# Side-chain choices in a minibinder against a bacterial reductase

A site that mixes hydrophobic side chains with charges of both signs poses a double problem: a binder must cover the nonpolar surface while compensating the charged groups it draws out of water. The target here, bacterial 4-hydroxy-3-methylbut-2-enyl diphosphate reductase, presented such a site to a 74-residue minibinder.

Target sequence: MKIVLSETLSYCFGVRKTLELTDRLLAERPDRTYYMLGEIVHNEHVIEDLVAKGLRIVQTLEDVPPDGVVILQSHGSARKRYRELEERALEYVDATCPMVKIIHDRIREVEAEGRTPVVIGQVGHEEVRGIVGQVARAIVVKTPDEVTPELFEGVRRAGIVAQSTFIEEDALRIVERIRGIVPDVVFHDTICQPTKTRQREVESHTRRADCVIVIGSKHSANTMHLFHIARKINPQTHLIDKPESVETIAIPSGATVFVASGASTPGELIVEVVRRLEARDGASGRPEEKTAALPGKGKGGGA

Starting binder: MEEGVRRLRRLVEILKKEKLTKYQRESVEVLEFQLEYVPDGSWKEVKDYVKKNELLWELFEKYGGLEEVKEIIQ

Folding the sequences together gives this model.
Amino acid sequence: MKIVLSETLSYCFGVRKTLELTDRLLAERPDRTYYMLGEIVHNEHVIEDLVAKGLRIVQTLEDVPPDGVVILQSHGSARKRYRELEERALEYVDATCPMVKIIHDRIREVEAEGRTPVVIGQVGHEEVRGIVGQVARAIVVKTPDEVTPELFEGVRRAGIVAQSTFIEEDALRIVERIRGIVPDVVFHDTICQPTKTRQREVESHTRRADCVIVIGSKHSANTMHLFHIARKINPQTHLIDKPESVETIAIPSGATVFVASGASTPGELIVEVVRRLEARDGASGRPEEKTAALPGKGKGGGA
Amino acid sequence: MEEGVRRLRRLVEILKKEKLTKYQRESVEVLEFQLEYVPDGSWKEVKDYVKKNELLWELFEKYGGLEEVKEIIQ
């Protein structure tokens, strides 16, 4: 078989920043206890390693003692979260991705201009909650079908931002539908370039592959977006979150196998998957060509 | 890649010394952030960001480095 690796594997810049910062803080300040609301990634091994180093994962700020330090994650937080930290006099380290902060700035500008804020994104996702939490009210839409005259009743001027990981083509369709209803629309395309690059690469390589393997958790929206993009093009698209799962995939002799991953998938998992794919091919040939190098082993869960 | 990253970091430092508009500053800061966290596998994402960012192209043309950037991102 010929194994073709995505050029954009493993963690995005924001996840890398948060994981590297967390690992560094735990190592350099063992006299402090660091708390995080929820998990950075959906990988038990990565989380267990951080917890073993002293990280505490909590559900609410009420569980953080007065001398605890809160790490704010890459996906961003609503304004009220910052007020809560200040009211409780809790020290915090802000690991919010700069590209997410730009989205916050844009939607605040939209509101300040007197436009109705609109967020393209998945209701319930932490990033979208953080974006909506920057303004008094926002309309949230995920699909073109949700764009109705009733939802936009009375809206004359709108300003649109998008969740940083949203599917680019879907966002553009939603914007077009809104422009058909609202006479004055400004779209701030806040989908980050890494998201666009990964999605375009998966779409392109899937057309040339006999089999596609997307590595990541089914609980990761980014991973599932890549899987769905690939699956629409090639029914021989597989989602795996454990290395041993690759052994049950039917791969014809001489097949081209494209390997991609979500933006929260550890490099170590990808390396082991590729190693098992190569072992299935036996020792009959060295890998002839790879599109990109395997991601390095991350310390602190980074690339 | 490591040489490309080092060259772009140097160019970013030149831009940081200039008076920039809000949006120009944001573009430079995002590039700086990406260059800090690009040890593996992300170079294509950085190159695509530079290729698609008109404000960065205008700044490199105005303050220097445009031809070097073209060479770096091919």
């Amino acid at each position: 078989m010929k194994i073709v690796l995505s050029e954009t594997l493993s963690y995005c810049f924001g996840v890398r920043k948060t994981l590297e910062l967390t690992d560094r803080l735990l190592a350099e300040r063992p006299d402090r206890t660091y708390y995080m609301l929820g998990e950075i990634v959906h990988n038990e091994h990565v989380i267990e390693d951080l917890v073993a180093k002293g990280l505490r994962i909590v559900q609410t700020l009420e569980d953080v003692p007065p001398d605890g330090v809160v790490i704010l994650q890459s996906h961003g937080s609503a304004r009220k979260r910052y007020r809560e930290l200040e009211e409780r006099a809790l020290e915090y380290v802000d690991a919010t991705c700069p590209m997410v902060k730009i989205i916050h700035d844009r939607i605040r500008e939209v509101e300040a201009e007197g436009r109705t804020p609109v967020v393209i994104g998945q209701v319930g996702h932490e990033e979208v909650r953080g974006i909506v939490g920057q303004v008094a009210r926002a309309i949230v839409v995920k699909t073109p079908d949700e764009v109705t005259p009733e939802l936009f009743e009375g809206v004359r001027r709108a300003g649109i931002v998008a969740q940083s990981t949203f599917i680019e083509e879907d966002a553009l369709r939603i914007v077009e539908r809104i422009r058909g209803i609202v006479p004055d629309v400004v779209f701030h395309d806040t989908i980050c370039q890494p998201t666009k690059t990964r999605q375009r690469e998966v779409e392109s390589h899937t057309r040339r592959a006999d089999c596609v393997i997307v590595i990541g958790s089914k609980h990761s929206a980014n991973t599932m977006h890549l899987f769905h993009i690939a699956r629409k093009i090639n029914p021989q698209t597989h989602l795996i979150d454990k290395p041993e799962s690759v052994e049950t995939i039917a791969i014809p002799s001489g097949a081209t196998v494209f390997v991609a991953s979500g933006a929260s998938t550890p490099g170590e998992l990808i390396v082991e998957v590729v190693r098992r794919l190569e072992a299935r091919d036996g020792a009959s040939g060295r890998p002839e060509e790879k599109t990109a190098a395997l991601p390095g082993k991350g310390k602190g869960g980074g690339a | 890649m490591e040489e490309g990253v080092r060259r772009l970091r140097r160019l970013v430092e030149i831009l940081k010394k200039e008076k920039l508009t809000k949006y120009q500053r944001e573009s430079v800061e995002v590039l700086e952030f990406q260059l800090e966290y690009v040890p593996d596998g992300s170079w294509k994402e950085v190159k695509d960001y530079v290729k698609k960012n008109e404000l960065l192209w205008e700044l490199f043309e105005k303050y220097g480095g445009l031809e070097e950037v073209k060479e770096i991102i091919q």

Structures and changes in binding alike came from computation, not from laboratory measurement.

In the starting model, binder helix 2 ran from the target's R106 and E109, across its hydrophobic I102, M99 and F13, to its R16, K17 and E20. Binder helix 3 approached target F13 as well, along with E7, T8 and the stretch from Q193 to R200. Each variant was made from, and compared with, the best design so far, called the template. All mutations were in the binder.

## 1. Y37->M / K52->T

Predicted affinity fell sharply with Y37->M / K52->T, and the starting design remained the template. Y37 had rested against target R16, K17 and E20; methionine reached F13 but let go of E20. T52 exchanged an apparent repulsion with target R200 for a hydrogen bond to Q193. Elsewhere, the losses included the salt bridge from binder K44 to target E7. Neither mutation could be blamed alone.

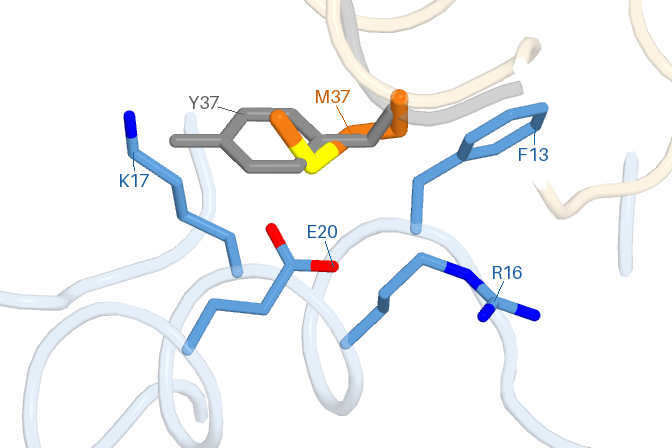
Y37->M beside target F13, R16, K17 and E20, with the old side chain gray, the new one orange and target residues blue. These views use one predicted model apiece and draw its polar contacts as dashes; some don't hold up in repeat predictions, and the text doesn't count them.

## 2. K44->D

K44->D was predicted to be severely damaging and was discarded. The lysine had lain along target E7, T8 and T197, forming a salt bridge with E7. The variant could not be placed reliably on the target. Aspartate is short and negative, so it probably both lost the packing and repelled E7.

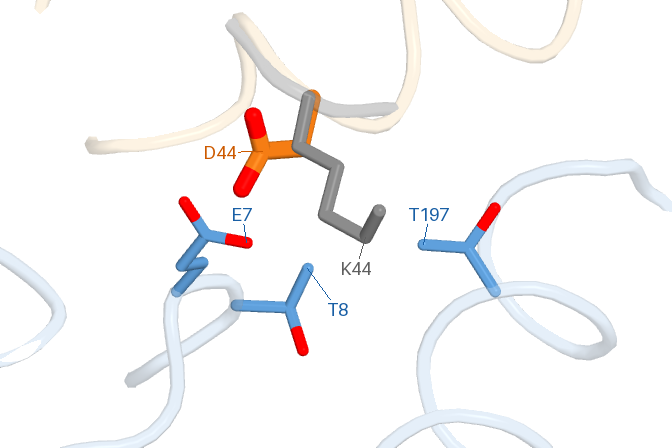
K44->D laid onto the template's pose, near target E7, T8 and T197.

## 3. E45->W

The E45->W variant was predicted to bind much worse and was set aside. Glutamate had fitted among target T8, F13, P194 and T197 while pairing with R198. No dependable binding mode emerged with tryptophan, whose large, neutral ring could not replace the salt bridge and may have crowded this space.

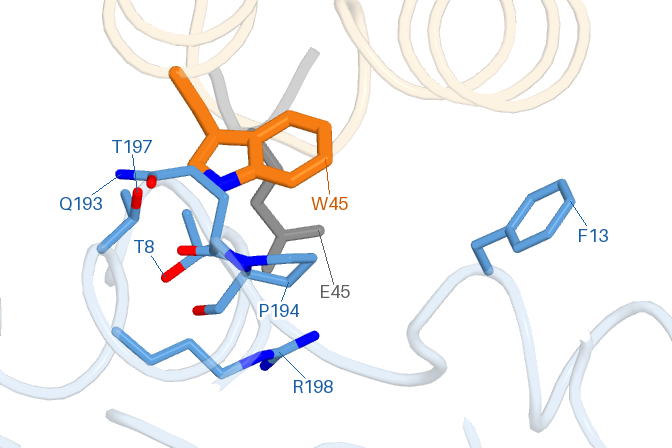
E45->W among target T8, F13, Q193, P194, T197 and R198.

## 4. D48->S

With D48->S, predicted affinity dropped steeply, so the template kept its aspartate. D48 had touched target Q193 and T197 and hydrogen-bonded to the latter. The variant's placement was uncertain. Serine can also form hydrogen bonds, but its shorter, uncharged side chain may have been a poor substitute for a carboxylate reaching toward the threonine.

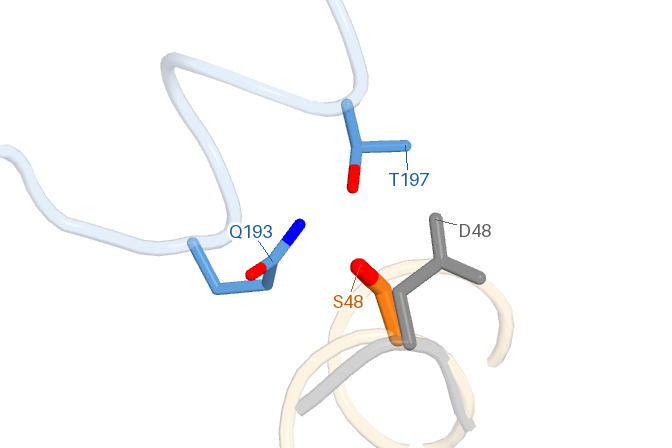
D48->S superimposed on the template's pose, beside target Q193 and T197.

## 5. F33->Y

F33->Y was predicted to be highly damaging and was not retained. Phenylalanine had contacted target F13, K17, C97, P98 and M99. Tyrosine lost F13 and M99 while keeping the others, and binder K44 parted from target T8. A hydroxyl is costly to bury without a partner, which plausibly displaced the ring from its hydrophobic neighbors.

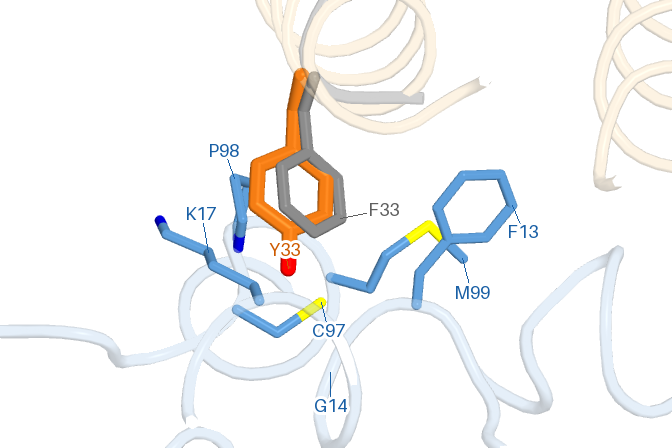
F33->Y among target F13, G14, K17, C97, P98 and M99.

## 6. E26->R

The charge reversal E26->R gave far worse predicted binding and was rejected. E26 had lain against target I102 and formed a salt bridge with R106, despite the nearby negative D105. Arginine might in principle have paired with D105, but no credible complex resulted. Facing R106 with another positive charge probably outweighed any such benefit.

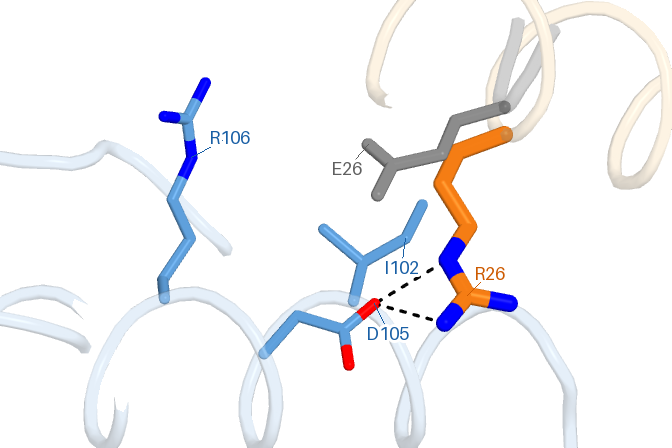
E26->R with target I102, D105 and R106.

## 7. Q34->E

A large fall in predicted affinity followed Q34->E, leaving the template unchanged. Glutamine had leaned on target F13, whereas the glutamate variant found no well-defined position. The two side chains have nearly the same shape, so the likely cost was removing water from a full charge beside a hydrophobic ring.

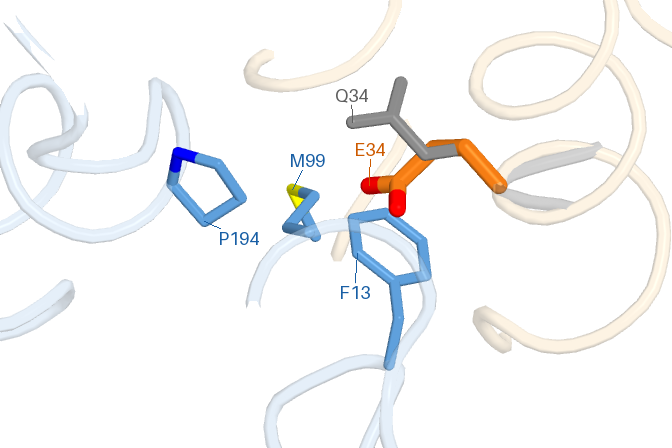
Q34->E laid onto the template's pose, near target F13, M99 and P194.

## 8. Y37->W

The binder carrying Y37->W was predicted to bind far worse, and tyrosine stayed. Its ring had lain along target R16, K17 and E20, whose side chains offer nonpolar stems beneath their charged tips. Tryptophan's contacts could not be established. Aromatic character alone seemed insufficient, perhaps because the wider indole fitted this surface poorly.

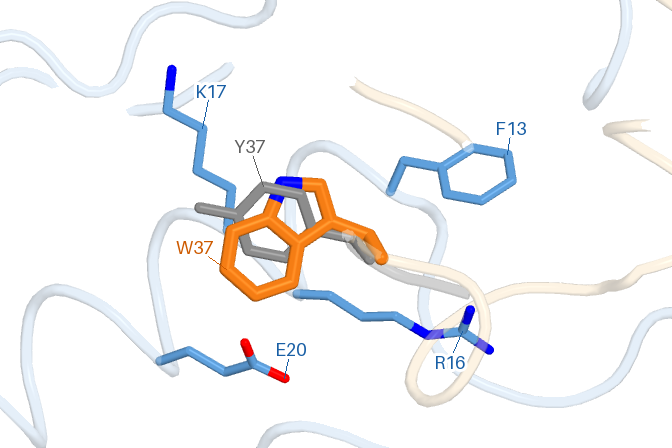
Y37->W overlaid on the template's pose, with target F13, R16, K17 and E20.

## 9. E45->R

E45->R lowered predicted affinity greatly and was dropped. The binder adopted a different pose, in which R45 touched target L5 and E7 instead of the glutamate's partners T8, F13, P194, T197 and R198. Turning an attraction to R198 into a repulsion probably disfavored the original arrangement.

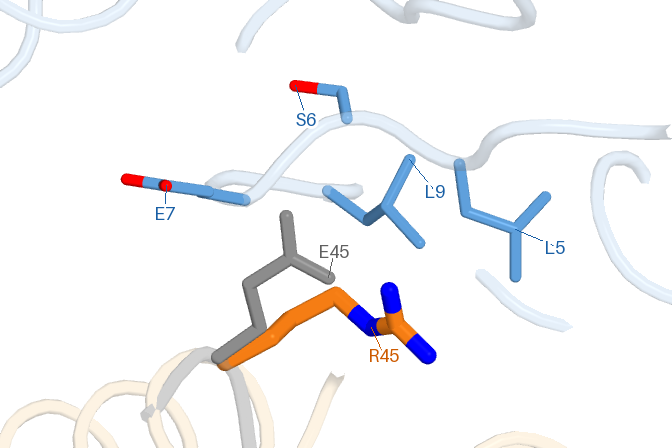
E45->R with the old binder laid onto the new pose, near target L5, S6, E7 and L9.

## 10. Y23->W / Y37->K

Together, Y23->W / Y37->K were predicted to be very damaging, and neither was kept. Y23 had packed against target R106 and hydrogen-bonded to E109, while Y37 had covered R16, K17 and E20. The new complex was too uncertain to interpret. Lysine may have been repelled by target R16 and K17, but its effect could not be separated from that of tryptophan.

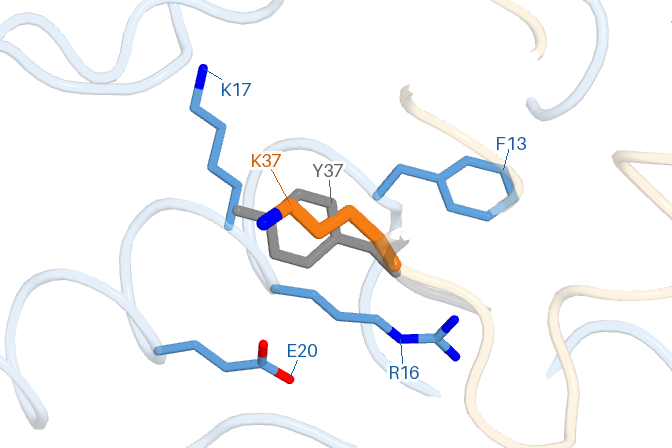
Y37->K laid onto the template's pose, beside target F13, R16, K17 and E20.

## 11. Y23->R

Predicted affinity rose with Y23->R, and this variant became the template. Arginine preserved the packing against target R106 and replaced tyrosine's hydrogen bond to E109 with a salt bridge. It also brought a like charge near R106. The pairing with E109 apparently outweighed that cost, perhaps helped by the ability of flat guanidinium groups to lie against one another.

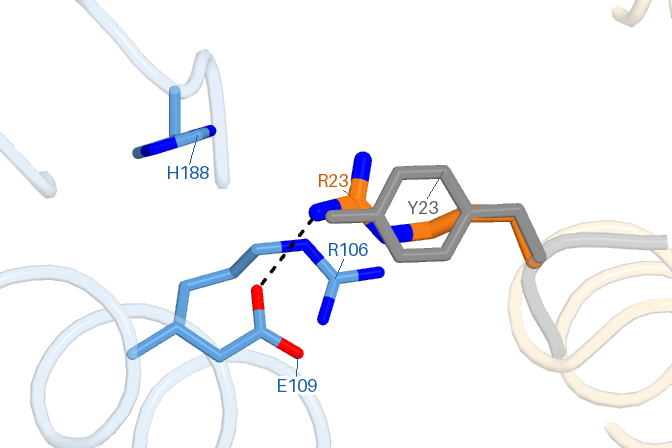
Y23->R with target R106, E109 and H188.

## 12. F33->W / K44->R

The F33->W / K44->R variant was predicted to bind worse than the new template and was not carried forward. W33 gained target G14 and a backbone hydrogen bond with K17, but lost M99. R44 formed a salt bridge with target E7, which lysine lacked in this template, yet gave up the packing along E7, T8 and T197. Binder Y37 also lost target R16, and binder E45 lost T8 and P194. The polar gains seemingly failed to repay the looser packing, although each mutation's share was unknown.

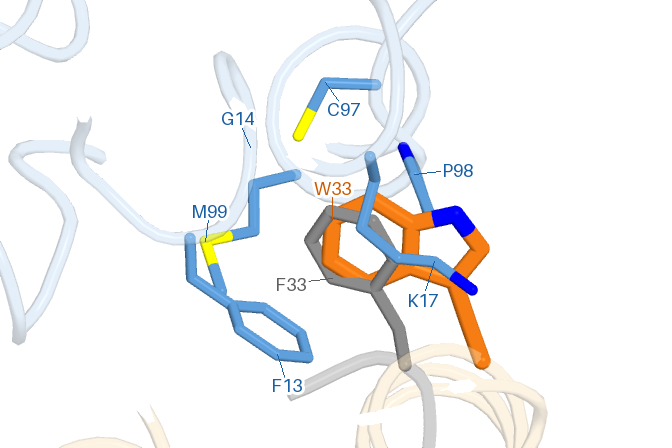
F33->W among target F13, G14, K17, C97, P98 and M99.

## 13. D40->P

D40->P was predicted to do severe damage and was discarded. This loop aspartate had only grazed target L9, so its contacts did not explain why the variant lacked a reliable placement. Proline restricts the backbone and may have distorted the connection between binder helices 2 and 3.

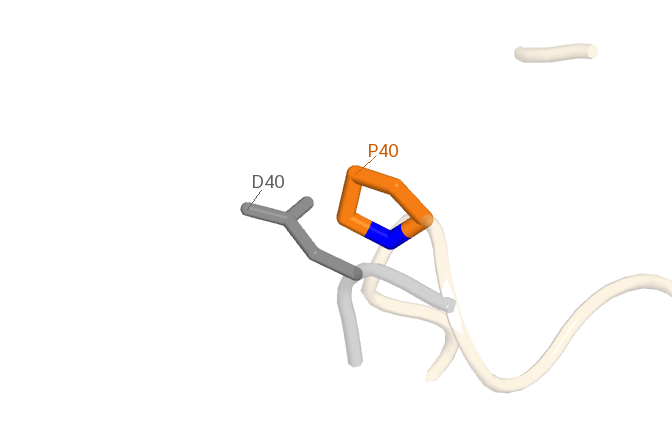
D40->P shown with the variant laid onto the template's pose.

## 14. K52->Y

K52->Y was predicted to be advantageous and joined R23 in the template. Lysine had held a positive charge close to target R200. Tyrosine removed that charge and settled against target Q193, while binder D48 regained packing with T197. Relief of repulsion and a closer fit could both have contributed.

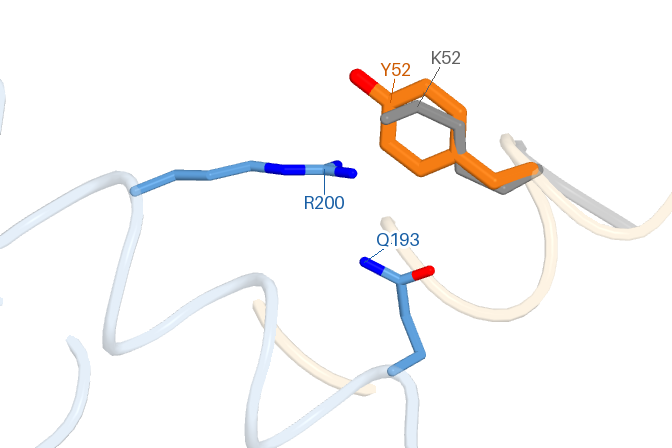
K52->Y near target Q193 and R200.

## 15. E45->M / Y52->N

Predicted affinity fell heavily with E45->M / Y52->N, so the template stood. Methionine kept the glutamate's contacts with target T8, F13, P194 and T197, but met R198 without a salt bridge. N52 scarcely reached target Q193, and binder D48 lost its packing against T197. The result was consistent with a need for negative charge at position 45, though the smaller residue at 52 may also have mattered.

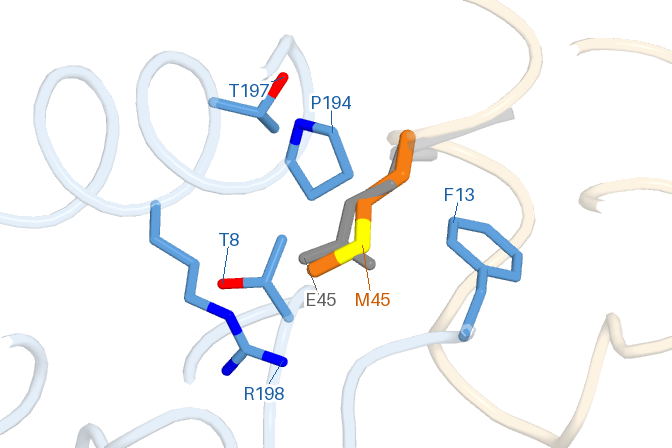
E45->M among target T8, F13, P194, T197 and R198.

## 16. Q34->M / P39->S

The Q34->M / P39->S variant was predicted to bind better, and both mutations entered the template. Q34 had by then been touching target F13 and M99; methionine kept these and added P194, a nonpolar setting that plausibly suited it. Position 39 stayed peripheral, brushing target K299 as proline and R16 as serine.

Elsewhere, binder G41 formed a backbone-to-backbone hydrogen bond with target L9, binder Y37 gained a backbone hydrogen bond with R16, and binder K44 recovered its salt bridge with E7, although binder Y52 left Q193. Removing proline may have let the loop settle, but neither mutation was tested alone.

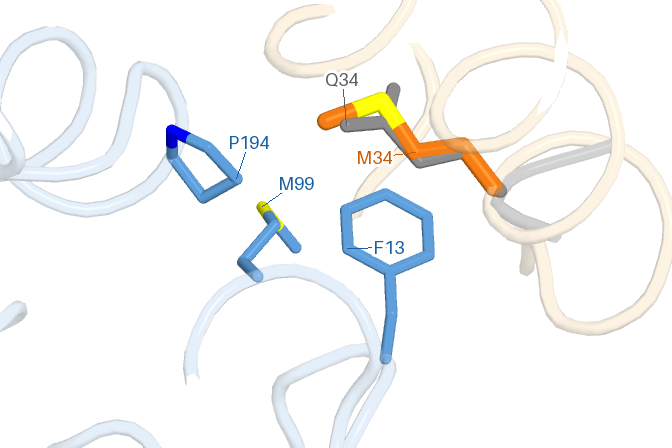
Q34->M beside target F13, M99 and P194.

## 17. V30->I / E45->R

Much worse binding was predicted for V30->I / E45->R, and the pair was rejected. V30 had contacted target M99, and E45 had paired with target R198; no trustworthy arrangement was found for their replacements. The earlier result for E45->R alone made the charge reversal a likely cause, leaving the effect of isoleucine unresolved.

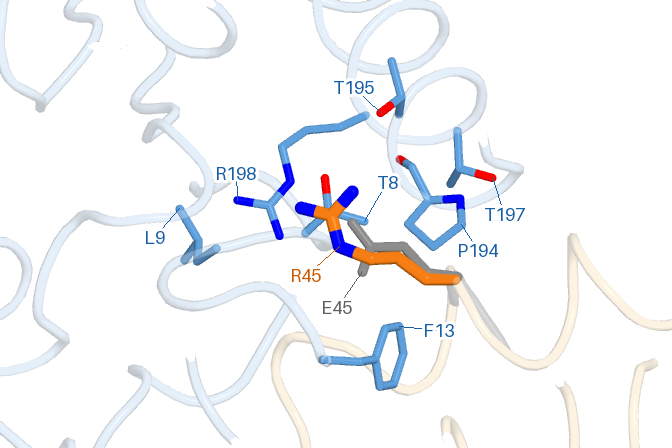
E45->R laid onto the template's pose, with target residues including T8, F13, P194, T197 and R198.

## What the predictions favored at this site

The best design was variant 16, carrying Y23->R / Q34->M / P39->S / K52->Y. It was predicted to bind far better than the starting design, and its interface was modelled with confidence.

Final binder: MEEGVRRLRRLVEILKKEKLTKRQRESVEVLEFMLEYVSDGSWKEVKDYVKYNELLWELFEKYGGLEEVKEIIQ

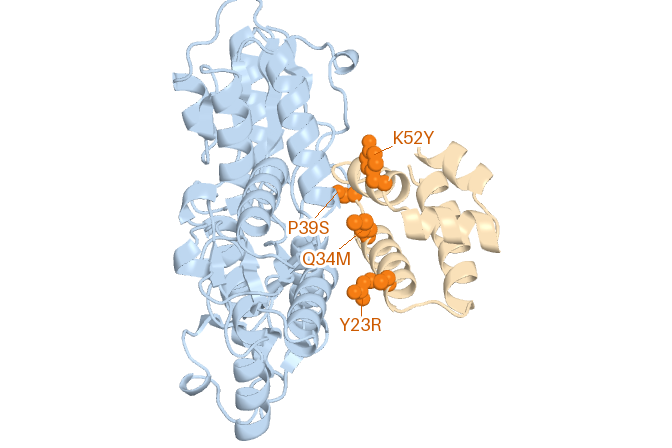
The final complex, with the target pale blue, the binder pale orange and the side chains that differ from the start as orange spheres.

The predictions favored a nonpolar center over target F13, P98, M99 and P194, supplied by binder V30, F33, M34 and V46, with Y37 extending along target R16, K17 and E20. Phenylalanine at 33 and tyrosine at 37 were preferred even to close aromatic relatives, and position 34 fared better uncharged.

Around that center, they favored complementary polar groups: binder K22 and R23 toward target E109, binder E26 toward target R106, binder K44 toward target E7, binder E45 toward target R198, and binder D48 hydrogen-bonded to target T197. Near target R200, a neutral tyrosine at binder position 52 was preferred to lysine.

The predictions argued against reversing the charge at binder positions 26, 44 or 45, replacing E45 with a hydrophobic residue, shortening D48 to serine, and putting proline at loop position 40.